# Replacements in an antibody Fv against a thioredoxin domain-containing protein

Target, a thioredoxin domain-containing protein: MRKIVICGAKWCTPCKHVLNTLRVQVEQERPGTTEYIDLQEEPQAIDKYKVYKIPMVILEEDGKPLRSYVGTYPNHLEIVKWLKGELNDRDL

Starting Fv: VH: EVKLQESGGGLVQPGGSMKLSCVASGFSISGYEMSWVRQSPEKGLEWVAEIYPKAQGGATHYAESVKGKFIISRDDSKSRLYLQMNSLRAEDTGIYYCVLLDSEETIRTYWGQGTSVTVSS VL: DIQLTQSPAFMAASPGEKVTITCSVSSSILNILLHWYQQKSETSPKPWIYGAFKLVSGVPVRFSGSGSGTSYSLTISSMEAEDAATYYCQQNSASYTTFGGGTKLEIK

Computed backbone of the complex, before any changes:
Amino acid sequence: MRKIVICGAKWCTPCKHVLNTLRVQVEQERPGTTEYIDLQEEPQAIDKYKVYKIPMVILEEDGKPLRSYVGTYPNHLEIVKWLKGELNDRDL
Amino acid sequence: EVKLQESGGGLVQPGGSMKLSCVASGFSISGYEMSWVRQSPEKGLEWVAEIYPKAQGGATHYAESVKGKFIISRDDSKSRLYLQMNSLRAEDTGIYYCVLLDSEETIRTYWGQGTSVTVSS
Amino acid sequence: DIQLTQSPAFMAASPGEKVTITCSVSSSILNILLHWYQQKSETSPKPWIYGAFKLVSGVPVRFSGSGSGTSYSLTISSMEAEDAATYYCQQNSASYTTFGGGTKLEIK
Repeated sequence: MRKIVICGAKWCTPCKHVLNTLRVQVEQERPGTTEYIDLQEEPQAIDKYKVYKIPMVILEEDGKPLRSYVGTYPNHLEIVKWLKGELNDRDL
Repeated sequence: EVKLQESGGGLVQPGGSMKLSCVASGFSISGYEMSWVRQSPEKGLEWVAEIYPKAQGGATHYAESVKGKFIISRDDSKSRLYLQMNSLRAEDTGIYYCVLLDSEETIRTYWGQGTSVTVSS
Repeated sequence: DIQLTQSPAFMAASPGEKVTITCSVSSSILNILLHWYQQKSETSPKPWIYGAFKLVSGVPVRFSGSGSGTSYSLTISSMEAEDAATYYCQQNSASYTTFGGGTKLEIK
């Protein structure tokens, strides 16, 4: 199953922006397809997703990270198409 | 080995423009985040701008002090990074470094030697 | 905004002395975002310690990094003449990067 994972921290203003824009937009179209990980509470996710900057958005399928984004992100409509299986991760 | 070389600095009058260039020798920059960092005695090290790989959307971000004045860009086919600087003021004086971030296995930056920019009447 | 305050701004140490340089961060951050640079006169900054703890390849093992949250340190277990330099801490997030003001370390 496809989902997006968002890695961040509570102090991170750009992370709050992603949560209040991208995450909200994706959840409105496809509820239950996003996950937020606070890296201060779940530091093991740092190694799993190879986090080096935050926020980081990860396209995940069947528990496996496929592609990650730092600094910019696909718009929510493209992410929704990917979540539905209408695009592959290379199209984003 | 990653080698970065900046060029294009020099003396410029306040209000003037200048374009800095950085070339990576024998190395493709296409998959890497690039940035400009400047240094002056008054402010020390100051991040100026960053640009992400084109495959990740090519987003740019700027320090507030240069937003609207500076434009970062890249030409991956030539392994070059650029900084167009407009409306220059005395506080933009400093040494400008080209920086590449490699985060594949470790978190490491590579820095050029810098190019000097002097904004003076 | 995240502010980094280095302390001391200047110090001198004799050969063999233990040296500790501190970087205070205005908000608790992740260790992976905190880095140290060494800069010698007339050269560009060189990456020195990344992710708060990890030495860049080629950095002598007498250097170490420590800390978490709002307080980080660079330590030299036994000062050598070639360690005289200015040291900077840095935090690096996706759209926001800041440096400390630097600590100038001289040999006595």

The site lies mostly on target loops, around W11, Y52, K53, I54 and V70 to T72. HC and LC denote the antibody's heavy and light chains, and numbering runs sequentially along each chain. At the start, target K53 forms salt bridges with HC E33 and E50 and hydrogen bonds with HC Y52, LC N92 and LC S93. CDR-H3 rests against target Y52, while CDR-L1 covers target W11, L39, Q40 and I54.

All structures and effects here come from calculation, with no experiment behind them. Each mutant is made from, and compared with, the template, meaning the best design so far.

## HC I107L

Q: What does HC I107L, an exchange of isomers in CDR-H3, do?

A: Predicted affinity is higher, and the mutant becomes the template. Leucine lies against target Y52, as isoleucine does, but contacts shift elsewhere. HC Y52 leaves target G71 to pack against target Y52 and K53, HC Q56 gains a hydrogen bond to target Y52, and LC L33 loses target I54. Moving the side chain's branch point may let target Y52 settle closer to CDR-H2.

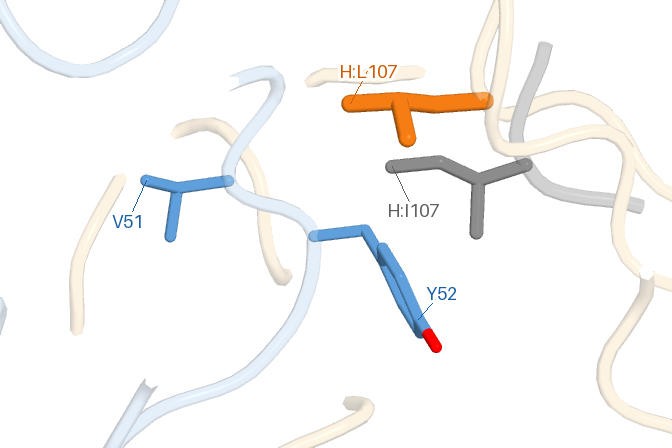
HC I107L beside target V51 and Y52, with the old side chain gray, the new one orange and target residues blue. These views use one predicted model apiece and draw its polar contacts as dashes; some don't hold up in repeat predictions, and the text doesn't count them.

## HC S103T + LC Y96S

Q: How does HC S103T + LC Y96S, in CDR-H3 and CDR-L3, fare?

A: It gives a predicted gain, and both replacements are carried forward. Threonine keeps serine's contact with target Y52 and adds a methyl group that may suit the ring. LC 96 has no lasting target contact in either form. The contacts do not show which replacement is responsible.

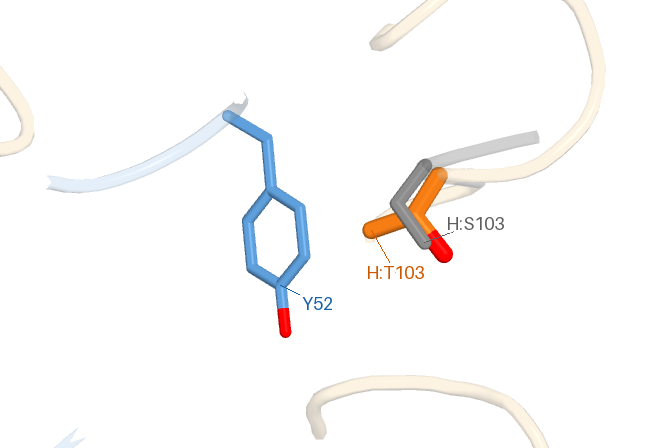
HC S103T beside target Y52.

## HC T103F + HC E104R

Q: What happens with HC T103F + HC E104R in CDR-H3?

A: Predicted affinity is far lower, so the template stays. The mutant cannot be placed reliably on the target. In the template, HC T103 meets target Y52 and HC E104 grazes target K50. Phenylalanine could crowd the tyrosine, and arginine could repel the lysine.

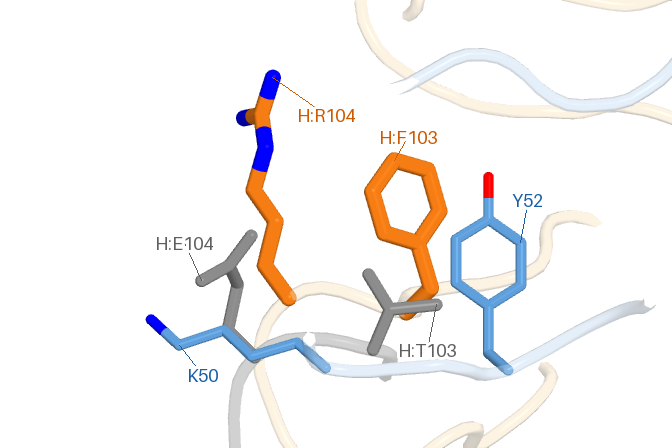
HC T103F + HC E104R with target K50 and Y52.

## LC L30Y + LC N92W + LC S95Y

Q: What comes of adding aromatics to CDR-L1 and CDR-L3 with LC L30Y + LC N92W + LC S95Y?

A: The mutant is a much poorer predicted binder, with no dependable model of its complex. In the template, LC L30 nestles among target L39, Q40 and I54, LC N92 hydrogen-bonds to target K53, and LC S95 only brushes target P14. Large rings may not fit at the already packed positions 30 and 92.

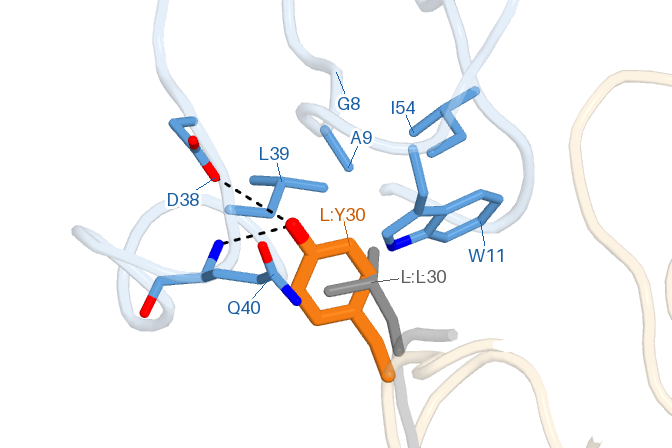
LC L30Y among target W11, L39, Q40 and I54.

## HC Y52F + LC A94G

Q: What is the effect of trimming CDR-H2 and CDR-L3 with HC Y52F + LC A94G?

A: Predicted affinity is about the same, and the template is kept. Phenylalanine preserves the packing with target Y52, K53 and V70 but lacks the hydroxyl that bonds to K53. The HC E33 salt bridge also goes, while LC 94 remains marginal. The ring may matter more than its hydroxyl, unless the glycine offsets a loss.

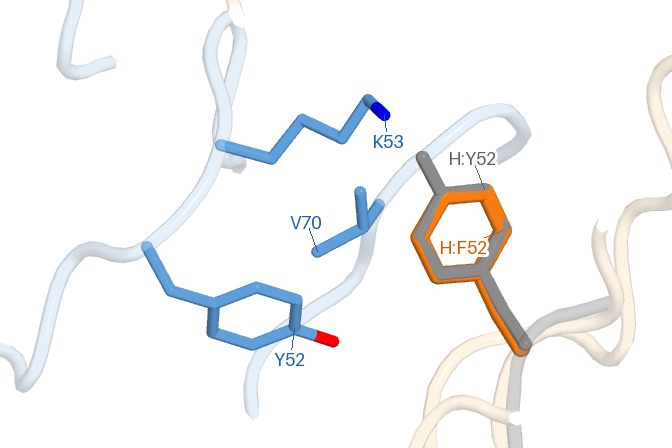
HC Y52F with target Y52, K53 and V70.

## HC Y52L + HC L107I + LC N92T

Q: How does HC Y52L + HC L107I + LC N92T compare?

A: It brings a large predicted loss, and its position on the target is uncertain. HC Y52 and LC N92, both hydrogen-bond partners of target K53, are replaced, and HC 107 beside target Y52 reverts to isoleucine. A disrupted pocket around the lysine is plausible, but no single replacement can be blamed.

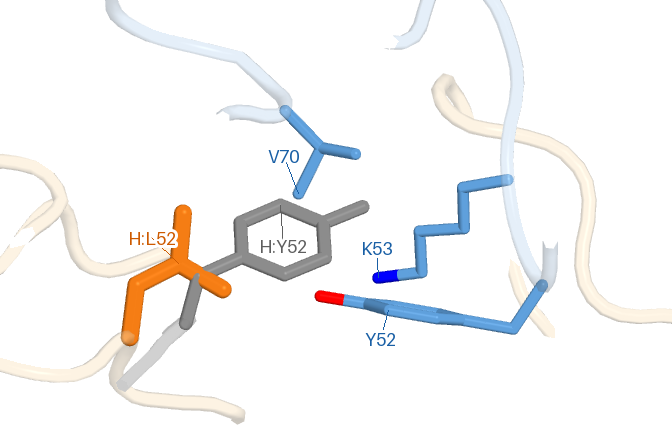
HC Y52L with target Y52, K53 and V70.

## HC T103S + HC L107I

Q: What if HC T103S + HC L107I restores the starting CDR-H3?

A: Predicted affinity is much lower. Both residues still touch target Y52, but HC Y52 shifts its packing from target Y52 and K53 back to G71, and HC Q56 loses its hydrogen bond to target Y52. This reverses the shift seen with HC I107L, suggesting that CDR-H3 shape influences how CDR-H2 sits.

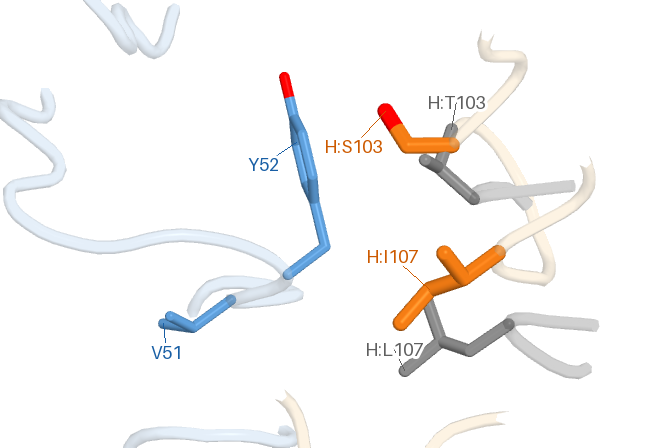
HC T103S + HC L107I beside target V51 and Y52.

## HC Y52S + HC Q56K

Q: What follows from HC Y52S + HC Q56K in CDR-H2?

A: A large predicted loss follows. Serine gives up the ring's contacts with target Y52 and K53 and scarcely reaches V70. Lysine still touches target S68 but loses glutamine's hydrogen bonds to target Y52 and S68, along with the backbone pairing to V70. LC N92 also loses its bond to target K53, so the disturbance seems to spread across chains.

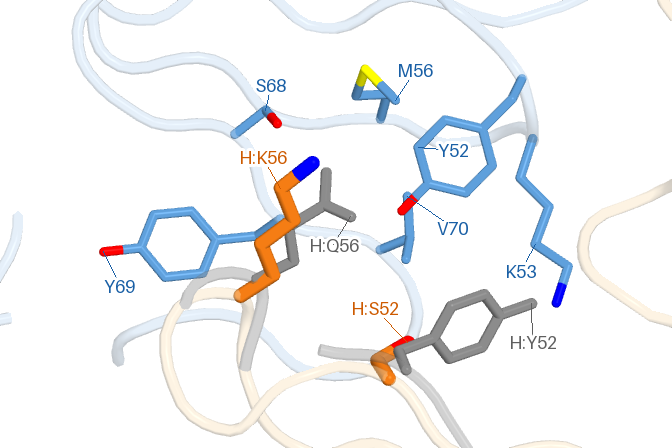
HC Y52S + HC Q56K with target Y52, K53, S68 and V70.

## HC A59F + LC S28H + LC L33R

Q: How do the larger side chains of HC A59F + LC S28H + LC L33R fare in CDR-H2 and CDR-L1?

A: They make a far poorer predicted binder, and no trustworthy complex emerges. In the template, HC A59 lies against target G71 and T72, LC S28 hydrogen-bonds to target W11 and Q40, and LC L33 leans on W11. Extra bulk at these close contacts, or a positive charge near target K53, could be the cause.

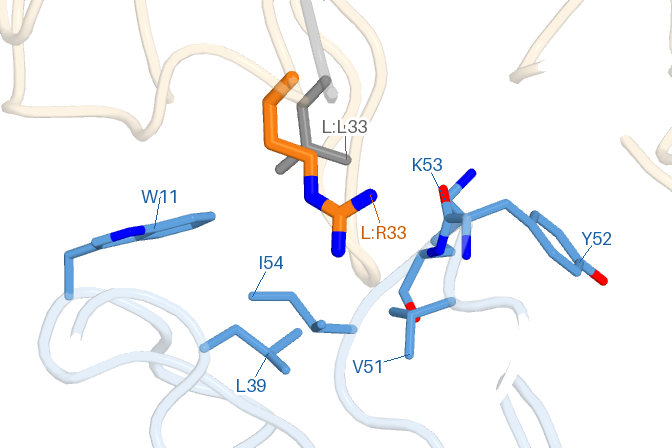
LC L33R laid onto the template's pose, near target W11, Y52, K53 and I54.

## LC S28Q + LC L30H

Q: What does LC S28Q + LC L30H do in CDR-L1?

A: Predicted affinity falls sharply. Glutamine rests on target W11 without serine's hydrogen bonds to W11 and Q40. Histidine keeps target L39 and Q40 but trades I54 for W11. HC Q56 also loses its packing with target Y52 and its backbone bond to V70. A small polar residue and an aliphatic one appear to suit this largely hydrophobic patch better.

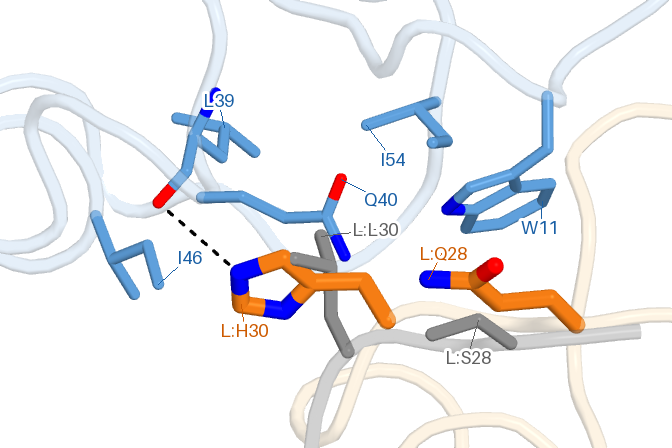
LC S28Q + LC L30H with target W11, L39, Q40 and I54.

## HC P53F + LC I32W

Q: What is the result of HC P53F + LC I32W, in CDR-H2 and CDR-L1?

A: The predicted loss is large, and the binding geometry is unresolved. In the template, HC P53 skims target Y52 and LC I32 sits against target I46. Removing proline may reshape its loop, or tryptophan may be too big beside the target helix.

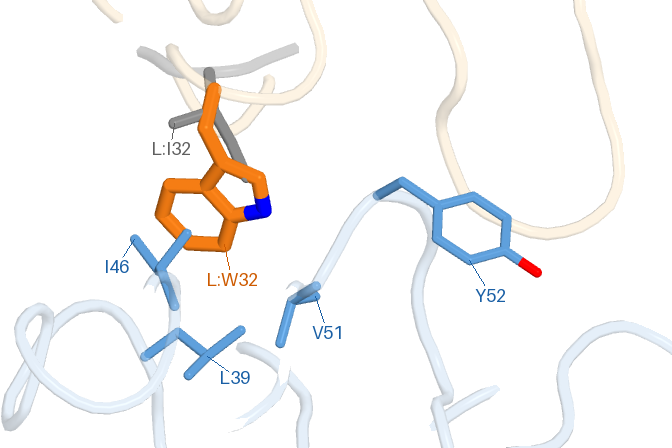
LC I32W near target L39, I46, V51 and Y52.

## LC S95F

Q: What does LC S95F in CDR-L3 change?

A: Predicted affinity is essentially unchanged, and the template stays. Serine hardly reaches target P14, whereas phenylalanine lies against target P14, P55 and G71. Prolines make natural partners for an aromatic ring, yet the added contact brings no clear benefit in this mutant.

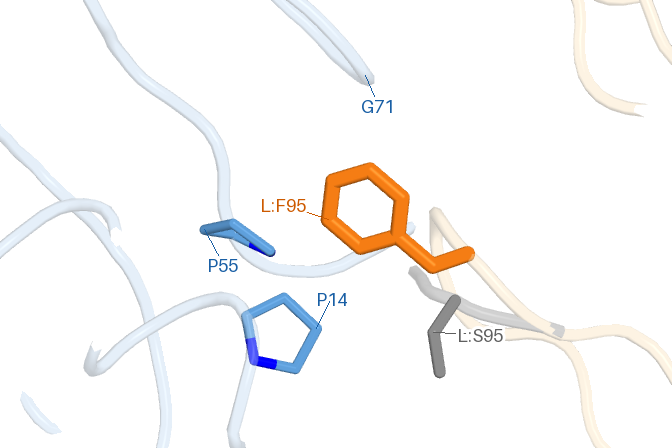
LC S95F with target P14, P55 and G71.

## HC G58Y

Q: How does HC G58Y in CDR-H2 turn out?

A: It is a much poorer predicted binder. Neither residue holds a contact with the target. However, HC Y52 moves its packing from target Y52 and K53 to G71, and HC Q56 loses its hydrogen bond to target Y52. Glycine may permit a loop conformation that tyrosine disfavors.

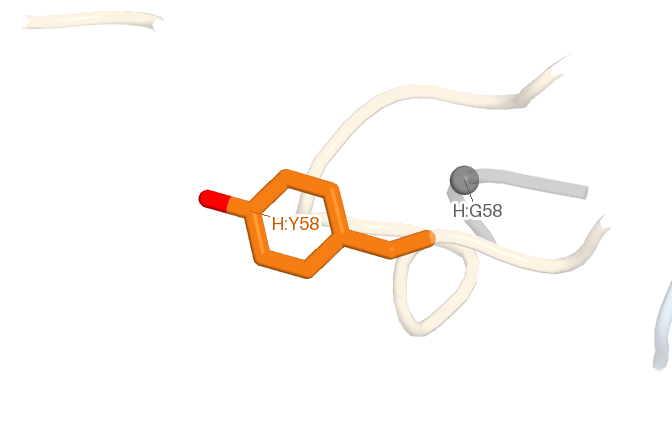
HC G58Y, with no target residue close enough to be drawn.

## HC Y52E + HC A55G

Q: What about HC Y52E + HC A55G, in the same loop?

A: Predicted affinity is lower. Glutamate forms a salt bridge with target K53, hydrogen-bonds to target Y52 and still touches V70. Glycine retains the backbone bond to target R67. The new polar contacts may not repay the lost ring packing, or glycine may loosen the loop.

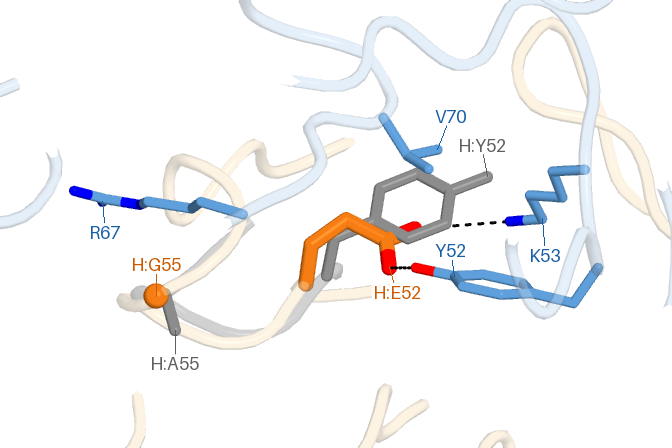
HC Y52E + HC A55G with target Y52, K53, R67 and V70.

## HC G57R

Q: What happens when HC G57R adds a charge to CDR-H2?

A: The result is a large predicted loss. Glycine only grazes target Y69 and T72, while arginine lies on T72, forms a salt bridge with target E78 and bonds to the backbone of target L92. Meanwhile, HC Y52 and Q56 stop packing against target Y52, and HC Y52 also against target K53. The new peripheral contacts seem to come at the expense of central ones.

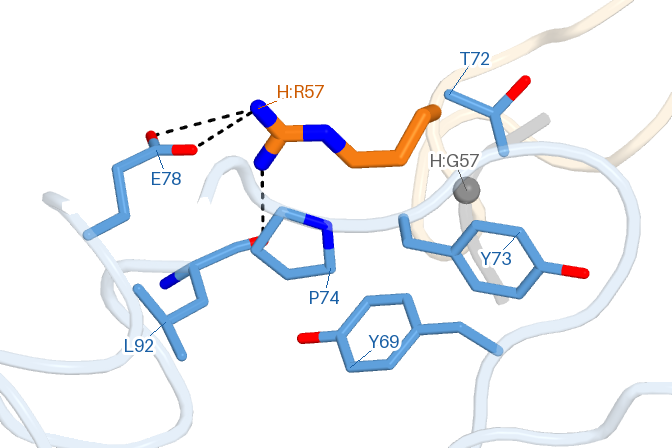
HC G57R with target Y69, T72, E78 and L92.

## LC S95F + LC T97S

Q: How does the CDR-L3 pair LC S95F + LC T97S compare?

A: It is a better predicted binder and becomes the template. Phenylalanine again covers target P14, P55 and G71, and serine drops threonine's faint contact with target K53. Since LC S95F alone is neutral, LC T97S makes the difference here, perhaps by easing the loop's fit. Whether it needs the phenylalanine is untested.

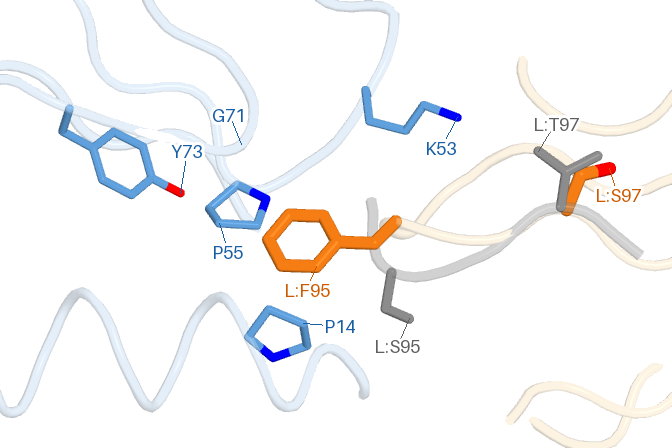
LC S95F + LC T97S with target P14, K53, P55 and G71.

## HC M34A + HC A55S + LC L33E

Q: What does HC M34A + HC A55S + LC L33E do across CDR-H1, CDR-H2 and CDR-L1?

A: Predicted affinity is higher, and all three replacements enter the template. HC 34 makes no stable target contact before or after, and HC 55 keeps its backbone bond to target R67. LC L33 brushes target Y52, while glutamate also just reaches K53 and I54 and may complement the lysine's charge.

Elsewhere, framework residue HC H61 gains a hydrogen bond to the backbone of target G71, and LC S28 packs against target W11. Lost are the HC Q56 bond to target S68, the HC E104 salt bridge with target K50 and the LC L30 contact with target Q40. The gain cannot be assigned to any one replacement.

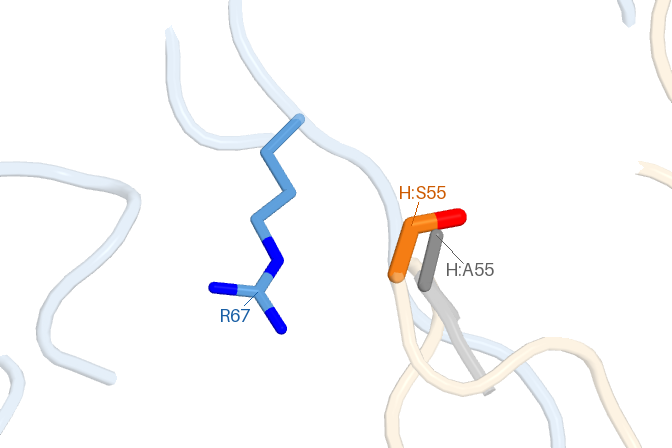
HC A55S beside target R67.

## The resulting design

The best design overall: VH: EVKLQESGGGLVQPGGSMKLSCVASGFSISGYEASWVRQSPEKGLEWVAEIYPKSQGGATHYAESVKGKFIISRDDSKSRLYLQMNSLRAEDTGIYYCVLLDTEETLRTYWGQGTSVTVSS VL: DIQLTQSPAFMAASPGEKVTITCSVSSSILNIELHWYQQKSETSPKPWIYGAFKLVSGVPVRFSGSGSGTSYSLTISSMEAEDAATYYCQQNSAFSSTFGGGTKLEIK

It carries HC M34A + A55S + S103T + I107L and LC L33E + S95F + Y96S + T97S. Its predicted affinity is far higher than that of the starting Fv, and its interface is modelled with confidence.

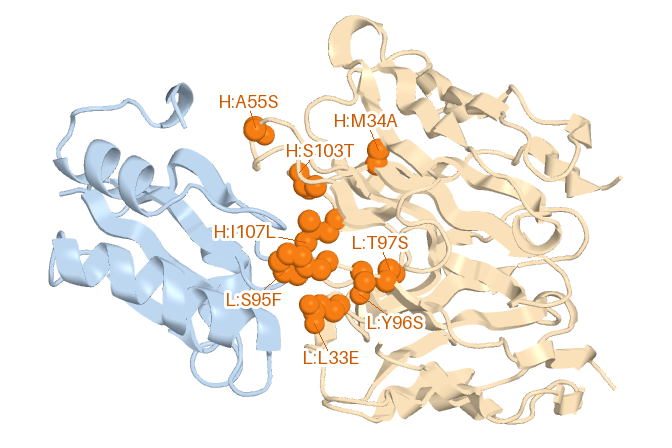
The whole final complex, with the target pale blue, the binder pale orange and side chains that differ from the start as orange spheres.

## What this target wants from a binder

The predictions favor an acidic, hydrogen-bonding pocket for target K53, built from HC E33, HC E50, LC N92 and LC S93, with an aromatic ring at HC 52. Beside target Y52 they favor moderately sized side chains, as in HC L101, T103 and L107, with leucine preferred to isoleucine at 107. HC Q56 supplies hydrogen bonds to that tyrosine and to the backbone of target V70.

Around this center, the favored design keeps a small LC S28 at target W11 and aliphatic LC L30 and I32 on the patch formed by target L39, I46 and I54. Small HC S55 and A59 sit by target R67 and T72, respectively. A ring at LC 95 fits against target P14, with a predicted gain seen only alongside LC T97S.

The predictions argue against bulky replacements for HC G57 or G58, and against combinations that remove the HC 52 ring or enlarge already packed residues. New contacts at the rim appear to be a poor trade if they loosen the fit around target Y52 and K53.